The target is a cadherin domain of human protocadherin gamma-C4: QQSSYRISVLESAPAGMVLIQLNASDPDLGPSGNVTFYFSGHTPDRVRNLFSLHPTTGKLTLLGPLDFESENYYEFDVRARDGGSPAMEQHCSLRVDLLDVNDNAPYI

The starting binder is a nanobody, numbered sequentially along its chain: QVQLVESGGGLVQAGGSLRLSCAASGRTDSIEIMGWFRQAPGKERESVAAIVTYDGNTHYADSVKGRFTISRDNSKNTVYLQMNSLKPEDTAVYYCAALDDDYFDSGLGYQYWGQGTQVTVSS

Co-folded model of the target and the binder:
Amino acid sequence: QQSSYRISVLESAPAGMVLIQLNASDPDLGPSGNVTFYFSGHTPDRVRNLFSLHPTTGKLTLLGPLDFESENYYEFDVRARDGGSPAMEQHCSLRVDLLDVNDNAPYI
Amino acid sequence: QVQLVESGGGLVQAGGSLRLSCAASGRTDSIEIMGWFRQAPGKERESVAAIVTYDGNTHYADSVKGRFTISRDNSKNTVYLQMNSLKPEDTAVYYCAALDDDYFDSGLGYQYWGQGTQVTVSS
């Protein structure tokens, strides 16, 4: 069963920031347990080189600076596999939208 | 606790090469990402390169792509930055940094930092 995540990130986000944590309590990923997260095999190198996906915690971490003028979103698939016999595997789509730093209002 | 020690900095002529090393010690088994940053005088510290310890994926700043290579040794406790075709604008203090995700959720980025090593590229 497929699920999806969509997040917005300021282009000023620092390298090393955790953008989102996928986990077993998330209804889009199914039940908790021995779940391993990884990028789907056709994930572009650009995505693999900018984001890290931790296999057991499900944290998606930014590896380098974002540049809104170069890209204003990234879209890619991840997979979650349990430790069953046979192992069950699901995938989900992630979309990371970049926000321009100048979109912030000084009030409210 | 993790300690990071950089080495390999120095003075080099433009077009030359240097190799920086960063040795990690202490509780290193939960380090998931190691990276290099640099800070030139009067500028903000910037990301240079990163390597993910559990799958080997790498990241490079656009200004260094094709010239710098980050790598790890087989022990996985030392990372290197091979810097080729150096330019005067590469002059900076280079810092090693590490991200440990097992104990803290850090929205502020890397948790551990070395003391820095100076790289000076003369024209």

The site comprises the target's P14–Q21 stretch, helical R48 and N49, and the strands and loops from F51 to P65. Initially, the binder's CDR1 meets target H54, T61 and L63, CDR2 meets N49, S52–P55, L63 and G64, and CDR3 meets A15, G16 and K59. All structures and binding outcomes here are computed, not measured. Each step alters the best design so far, called the parent.

The first step combines L108K and Y110N in CDR3, where L108 grazes target P14 and Y110 rests against target A15 and G16. Relative to the parent, the pair sharply lowers predicted affinity. The variant cannot be placed reliably on the target, and neither substitution can be blamed separately.

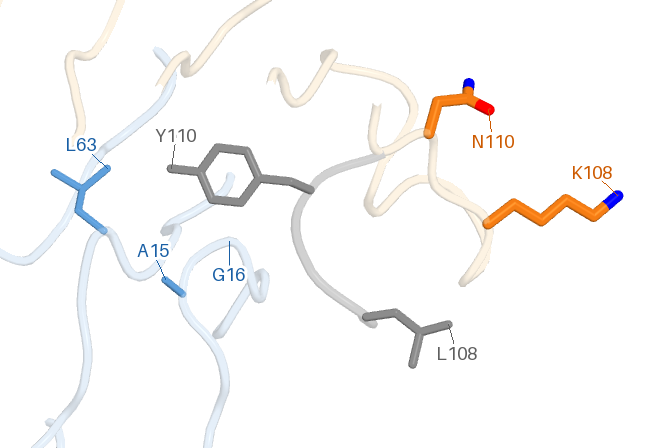
Y110N and L108K on the parent's pose near target A15, G16 and L63, with old side chains gray, new ones orange and target residues blue. Each close-up shows one of several predicted models, with close polar atoms joined by dashes; the text goes by what most predictions agree on, which may be fewer bonds.

Next, Y110V alone replaces the ring lying against target A15 and G16. This binder is predicted to underperform the parent. Its placement is uncertain too, suggesting that valine is too short to cover this flat stretch as tyrosine does.

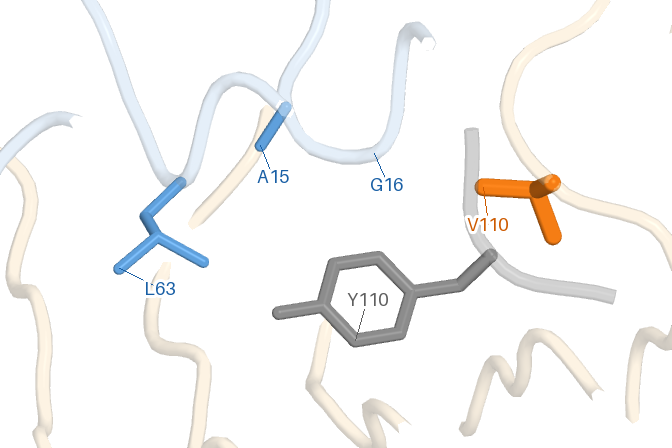
Y110V beside target A15, G16 and L63.

Y103H changes a CDR3 tyrosine with no consistent target contact. Benchmarked against the parent, the variant ranks far higher for predicted binding and is carried forward. H103 lies against target V18, although the salt bridge from binder D101 to target K59 disappears. The smaller ring probably fits where tyrosine cannot settle.

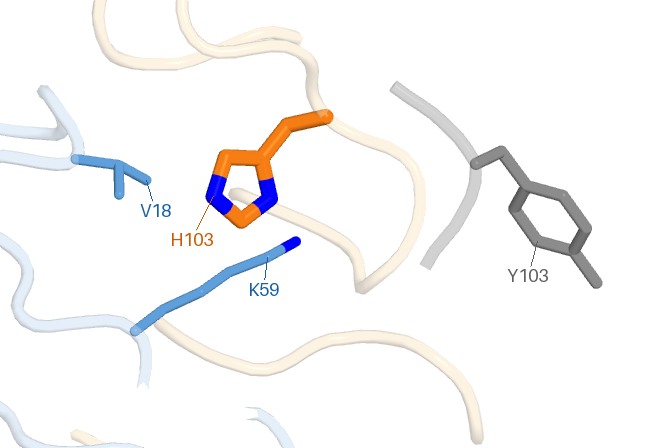
Y103H near target V18 and K59, with the old binder laid onto the new pose.

G107L is then paired with Y110V in CDR3; the glycine skims target P14, and the tyrosine covers target A15 and G16. The pair is expected to weaken the complex greatly, and no dependable binding arrangement emerges. Y110V was already unfavorable alone, but on another parent, so the share due to G107L is unclear.

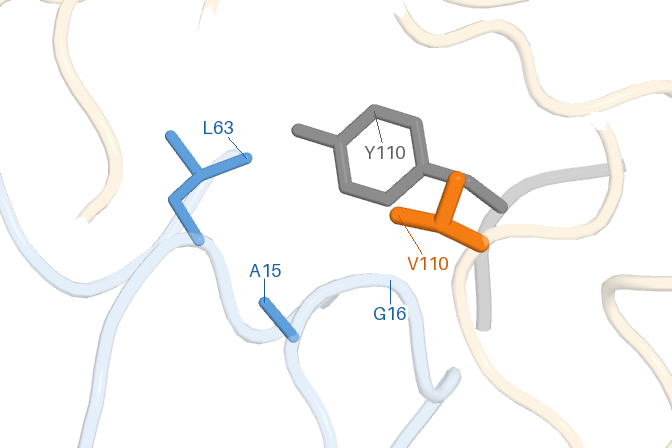
Y110V, from the paired substitution, beside target A15, G16 and L63.

In CDR1, E32P replaces a glutamate that lies against target H54 and hydrogen-bonds to it. With proline in place, the binder is modelled to bind more loosely. P32 only brushes H54, and binder L99 leaves target G16, while binder F104 gains contact with target V18 and K59. Losing the hydrogen bond plausibly outweighs that gain.

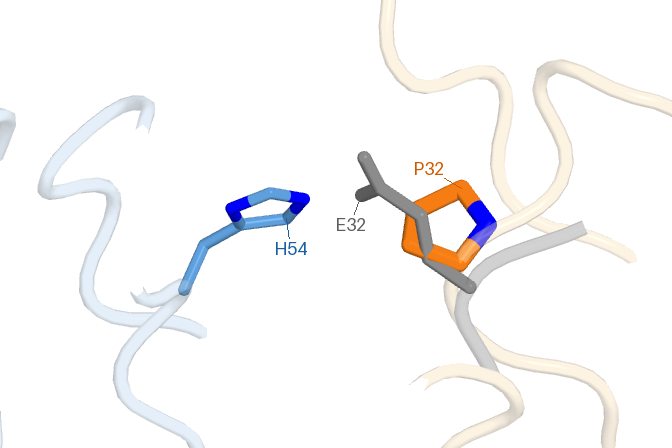
E32P beside target H54.

G109Y puts a ring on a CDR3 glycine that lightly touches target P14 through M17. In its presence, predicted binding appears greatly diminished. The model finds no reliable placement, perhaps because the loop runs too close to the target to admit a side chain.

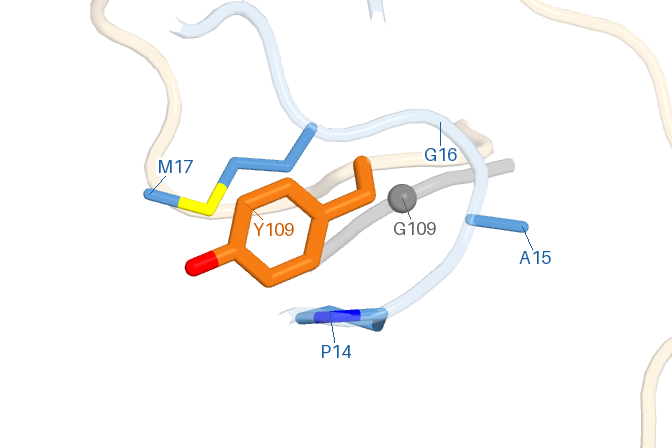
G109Y beside target P14, A15, G16 and M17.

V52I lengthens a CDR2 valine nestled against target S52 and L63. Against the parent's baseline, it lowers predicted affinity steeply. The complex becomes uncertain, which suggests a space too snug for even one extra carbon.

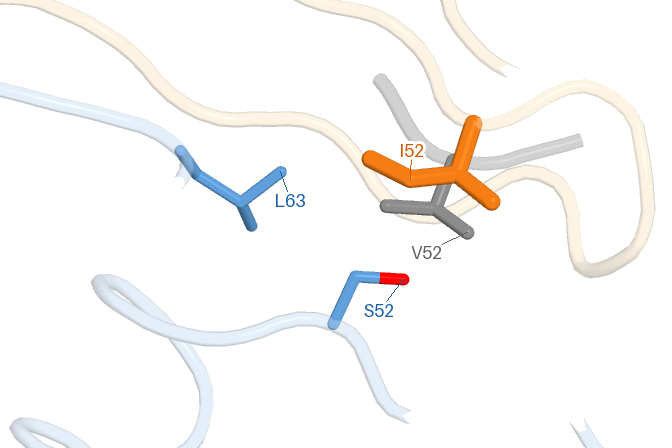
V52I beside target S52 and L63.

The next step joins L99I and L108Q in CDR3, where L99 contacts target G16 and L108 grazes target P14. This binder is predicted to outperform the parent and replaces it. I99 keeps the G16 contact, while Q108 lightly touches P14, G16 and M17. Glutamine may suit a partly exposed position, but neither substitution is isolated and the contacts change little.

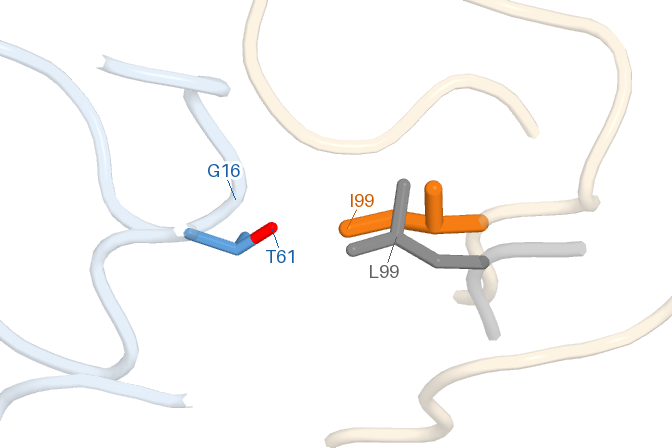
L99I beside target G16 and T61.

N57Q extends a CDR2 asparagine that hydrogen-bonds to the backbone of target R48. The variant ranks about equally with the parent for predicted binding and is not retained. Q57 keeps that bond, adds one to the backbone of target F51 and leans on R48. Why these additions bring no benefit is unclear, though ordering a longer side chain may offset them.

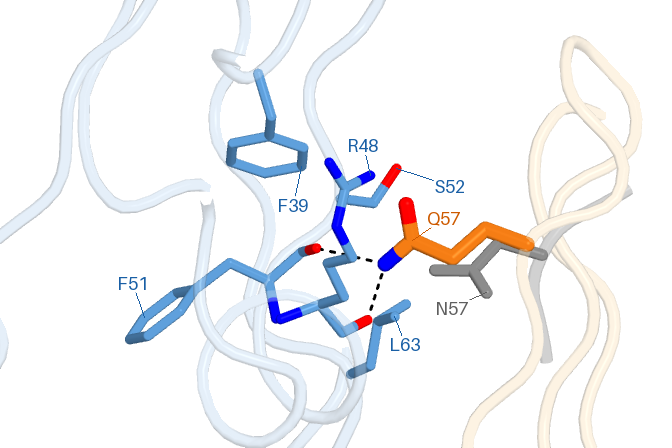
N57Q among target F39, R48, F51, S52 and L63.

I33M alters a CDR1 isoleucine seated on target T61 and L63. The substitution is expected to weaken the complex. M33 keeps only L63, and the binder shifts: its S47, D55 and F104 gain contacts, but its F37, Y54 and I99 lose target A15, L53 and G16, respectively. Branched isoleucine probably holds the orientation better than flexible methionine.

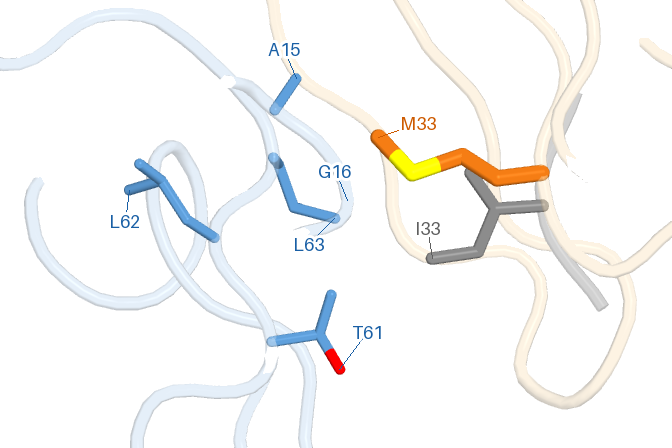
I33M among target A15, G16, T61, L62 and L63.

F104Y adds a hydroxyl to a CDR3 ring touching target V18. Carrying it, the binder is predicted to bind about as before, and the parent stays. Y104 has no persistent target contact, implying that this ring's contact with V18 contributes little.

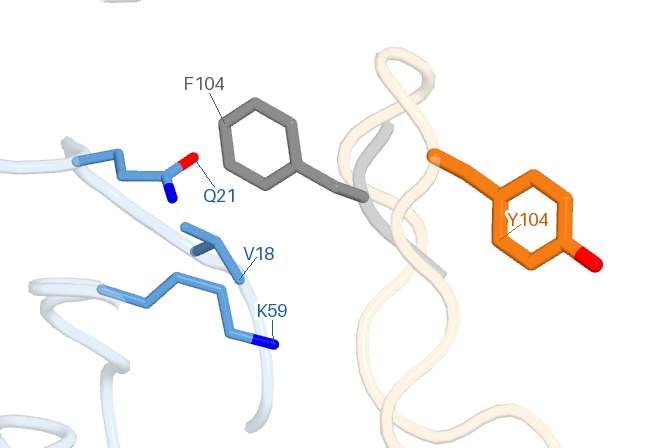
F104Y near target V18, Q21 and K59.

I99S shortens the CDR3 side chain resting on target G16. With serine present, modelled binding appears diminished. S99 scarcely reaches G16; since leucine and isoleucine both cover it, the position seems to need nonpolar bulk.

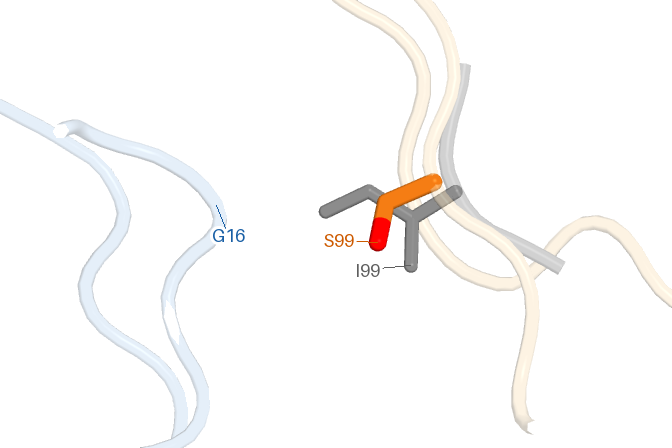
I99S beside target G16.

D105V replaces a CDR3 aspartate that makes no lasting target contact. It raises predicted affinity above the parent's and is kept. V105 settles against target V18 and I20, so the likely gain comes from exchanging a charge for a compact hydrophobic group beside two aliphatic residues.

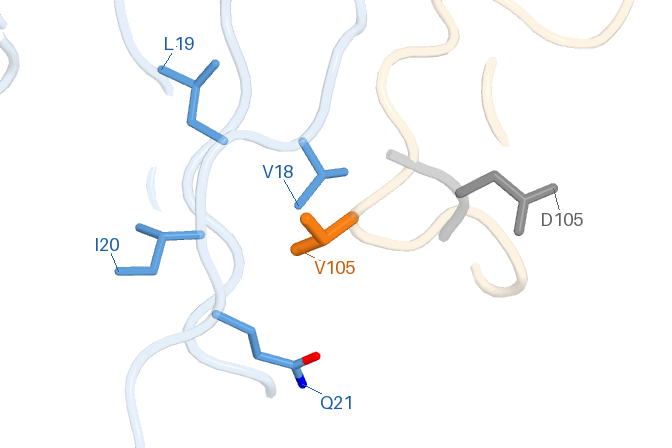
D105V near target V18, L19, I20 and Q21, with the old binder laid onto the new pose.

E32K reverses the charge of the CDR1 glutamate, which now forms a salt bridge with target K59 as well as hydrogen-bonding to target H54. This binder is predicted to underperform the parent by a wide margin. K32 hardly reaches H54, and binder H103 loses target G16, V18 and K59. Binder D101 pairs with K59 and binder F104 meets V18, evidently without compensating. As with proline, the glutamate's bonds are gone, and repulsion from K59 may add to the cost.

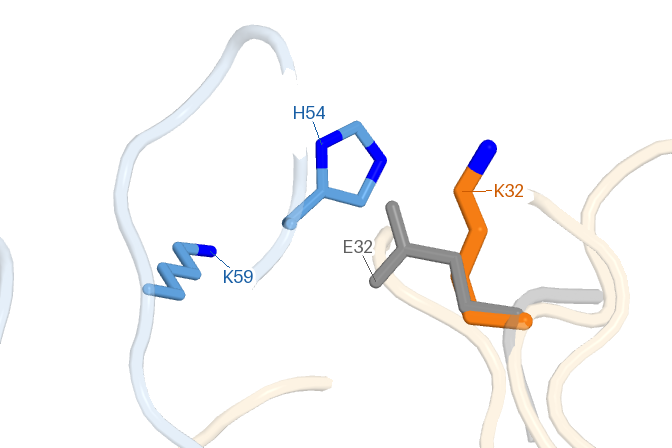
E32K beside target H54 and K59.

V105K substitutes lysine for the valine lying on target V18 and I20. The variant ranks below the parent for predicted binding. K105 finds no stable contact, and binder H103 loses its hydrogen bond to the backbone of target G16. Like aspartate, lysine appears ill suited to this nonpolar patch.

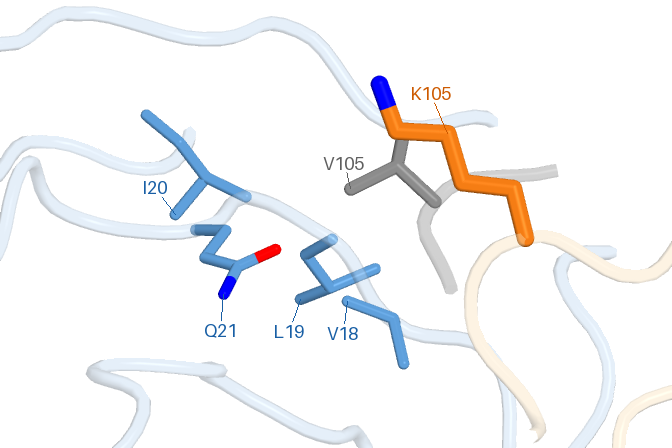
V105K near target V18, L19, I20 and Q21.

V105Y offers an aromatic ring in place of that same contact with target V18 and I20. It is expected to weaken the complex. Y105 does not engage the target consistently, and binder H103 parts from V18, suggesting that the patch selects for compactness as well as hydrophobicity.

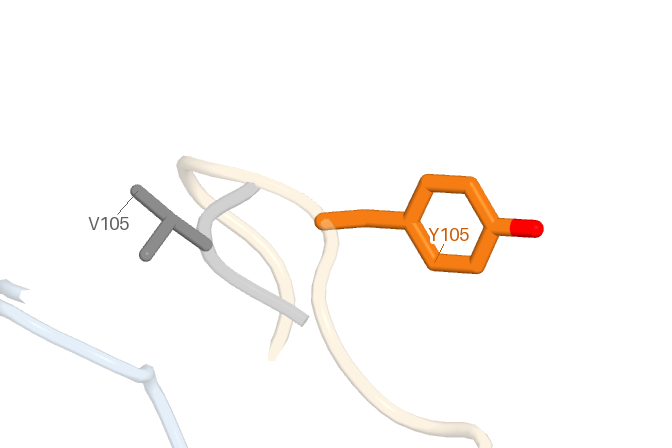
V105Y, with the old binder laid onto the new pose and no target residue close enough to draw.

N57D and G109N are then made together; N57 bonds to the backbone of target R48, and G109 skims target P14 through M17. With both, the binder is predicted to bind far more loosely, and its position is unresolved. Aspartate cannot donate the amide's hydrogen bond, and asparagine may crowd position 109 as tyrosine seemed to, but their effects cannot be separated.

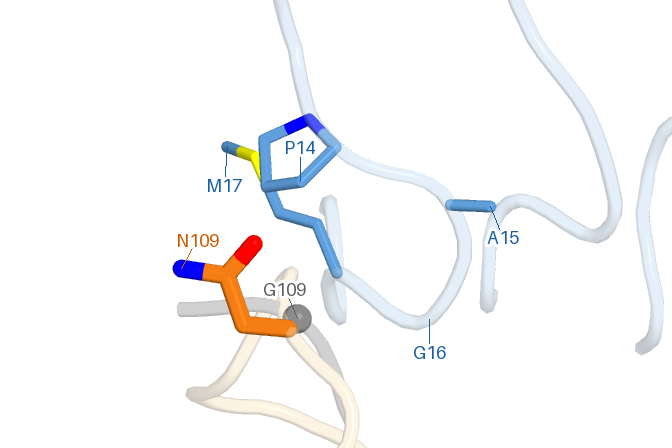
G109N on the parent's pose near target P14, A15, G16 and M17.

The best design overall carries L99I, Y103H, D105V and L108Q: QVQLVESGGGLVQAGGSLRLSCAASGRTDSIEIMGWFRQAPGKERESVAAIVTYDGNTHYADSVKGRFTISRDNSKNTVYLQMNSLKPEDTAVYYCAAIDDDHFVSGQGYQYWGQGTQVTVSS

Its predicted binding is far better than that of the starting design, and its modelled interface is moderately confident.

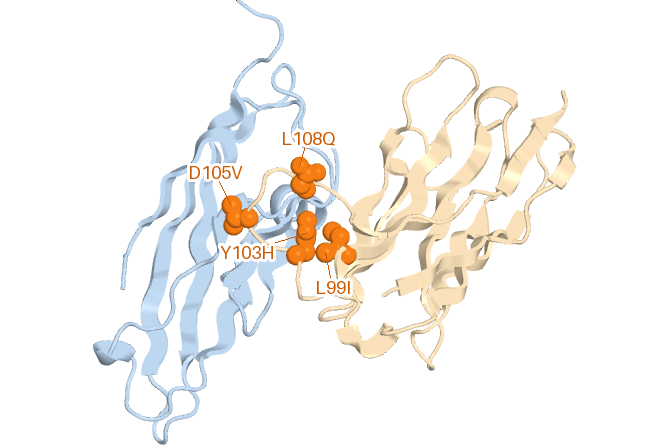
The final complex, with the target pale blue, the binder pale orange and side chains that differ from the start as orange spheres.

On this target, the predictions favor close-fitting side chains of modest size across the nonpolar patches. In the binder's CDR3, that means an aliphatic residue at 99 over target G16, compact valine at 105 against target V18 and I20, and histidine at 103, which touches V18 and hydrogen-bonds to G16 and K59. Tyrosine at 110 covers target A15 and G16, with glycine preferred beside it at 109. Around target L63, they favor binder I33 and V52 unchanged.

The favored polar contacts are glutamate at binder position 32, facing target H54 and K59, and an amide at 57 for the backbone of target R48. Binder Y54 and H59 also hydrogen-bond to target S52 and N49, respectively, but remain untested, while 104 accepts either phenylalanine or tyrosine. The predictions argue against added bulk at 52 or 109, smaller residues at 99 or 110, methionine at 33, proline or lysine at 32, and charged or bulky side chains at 105.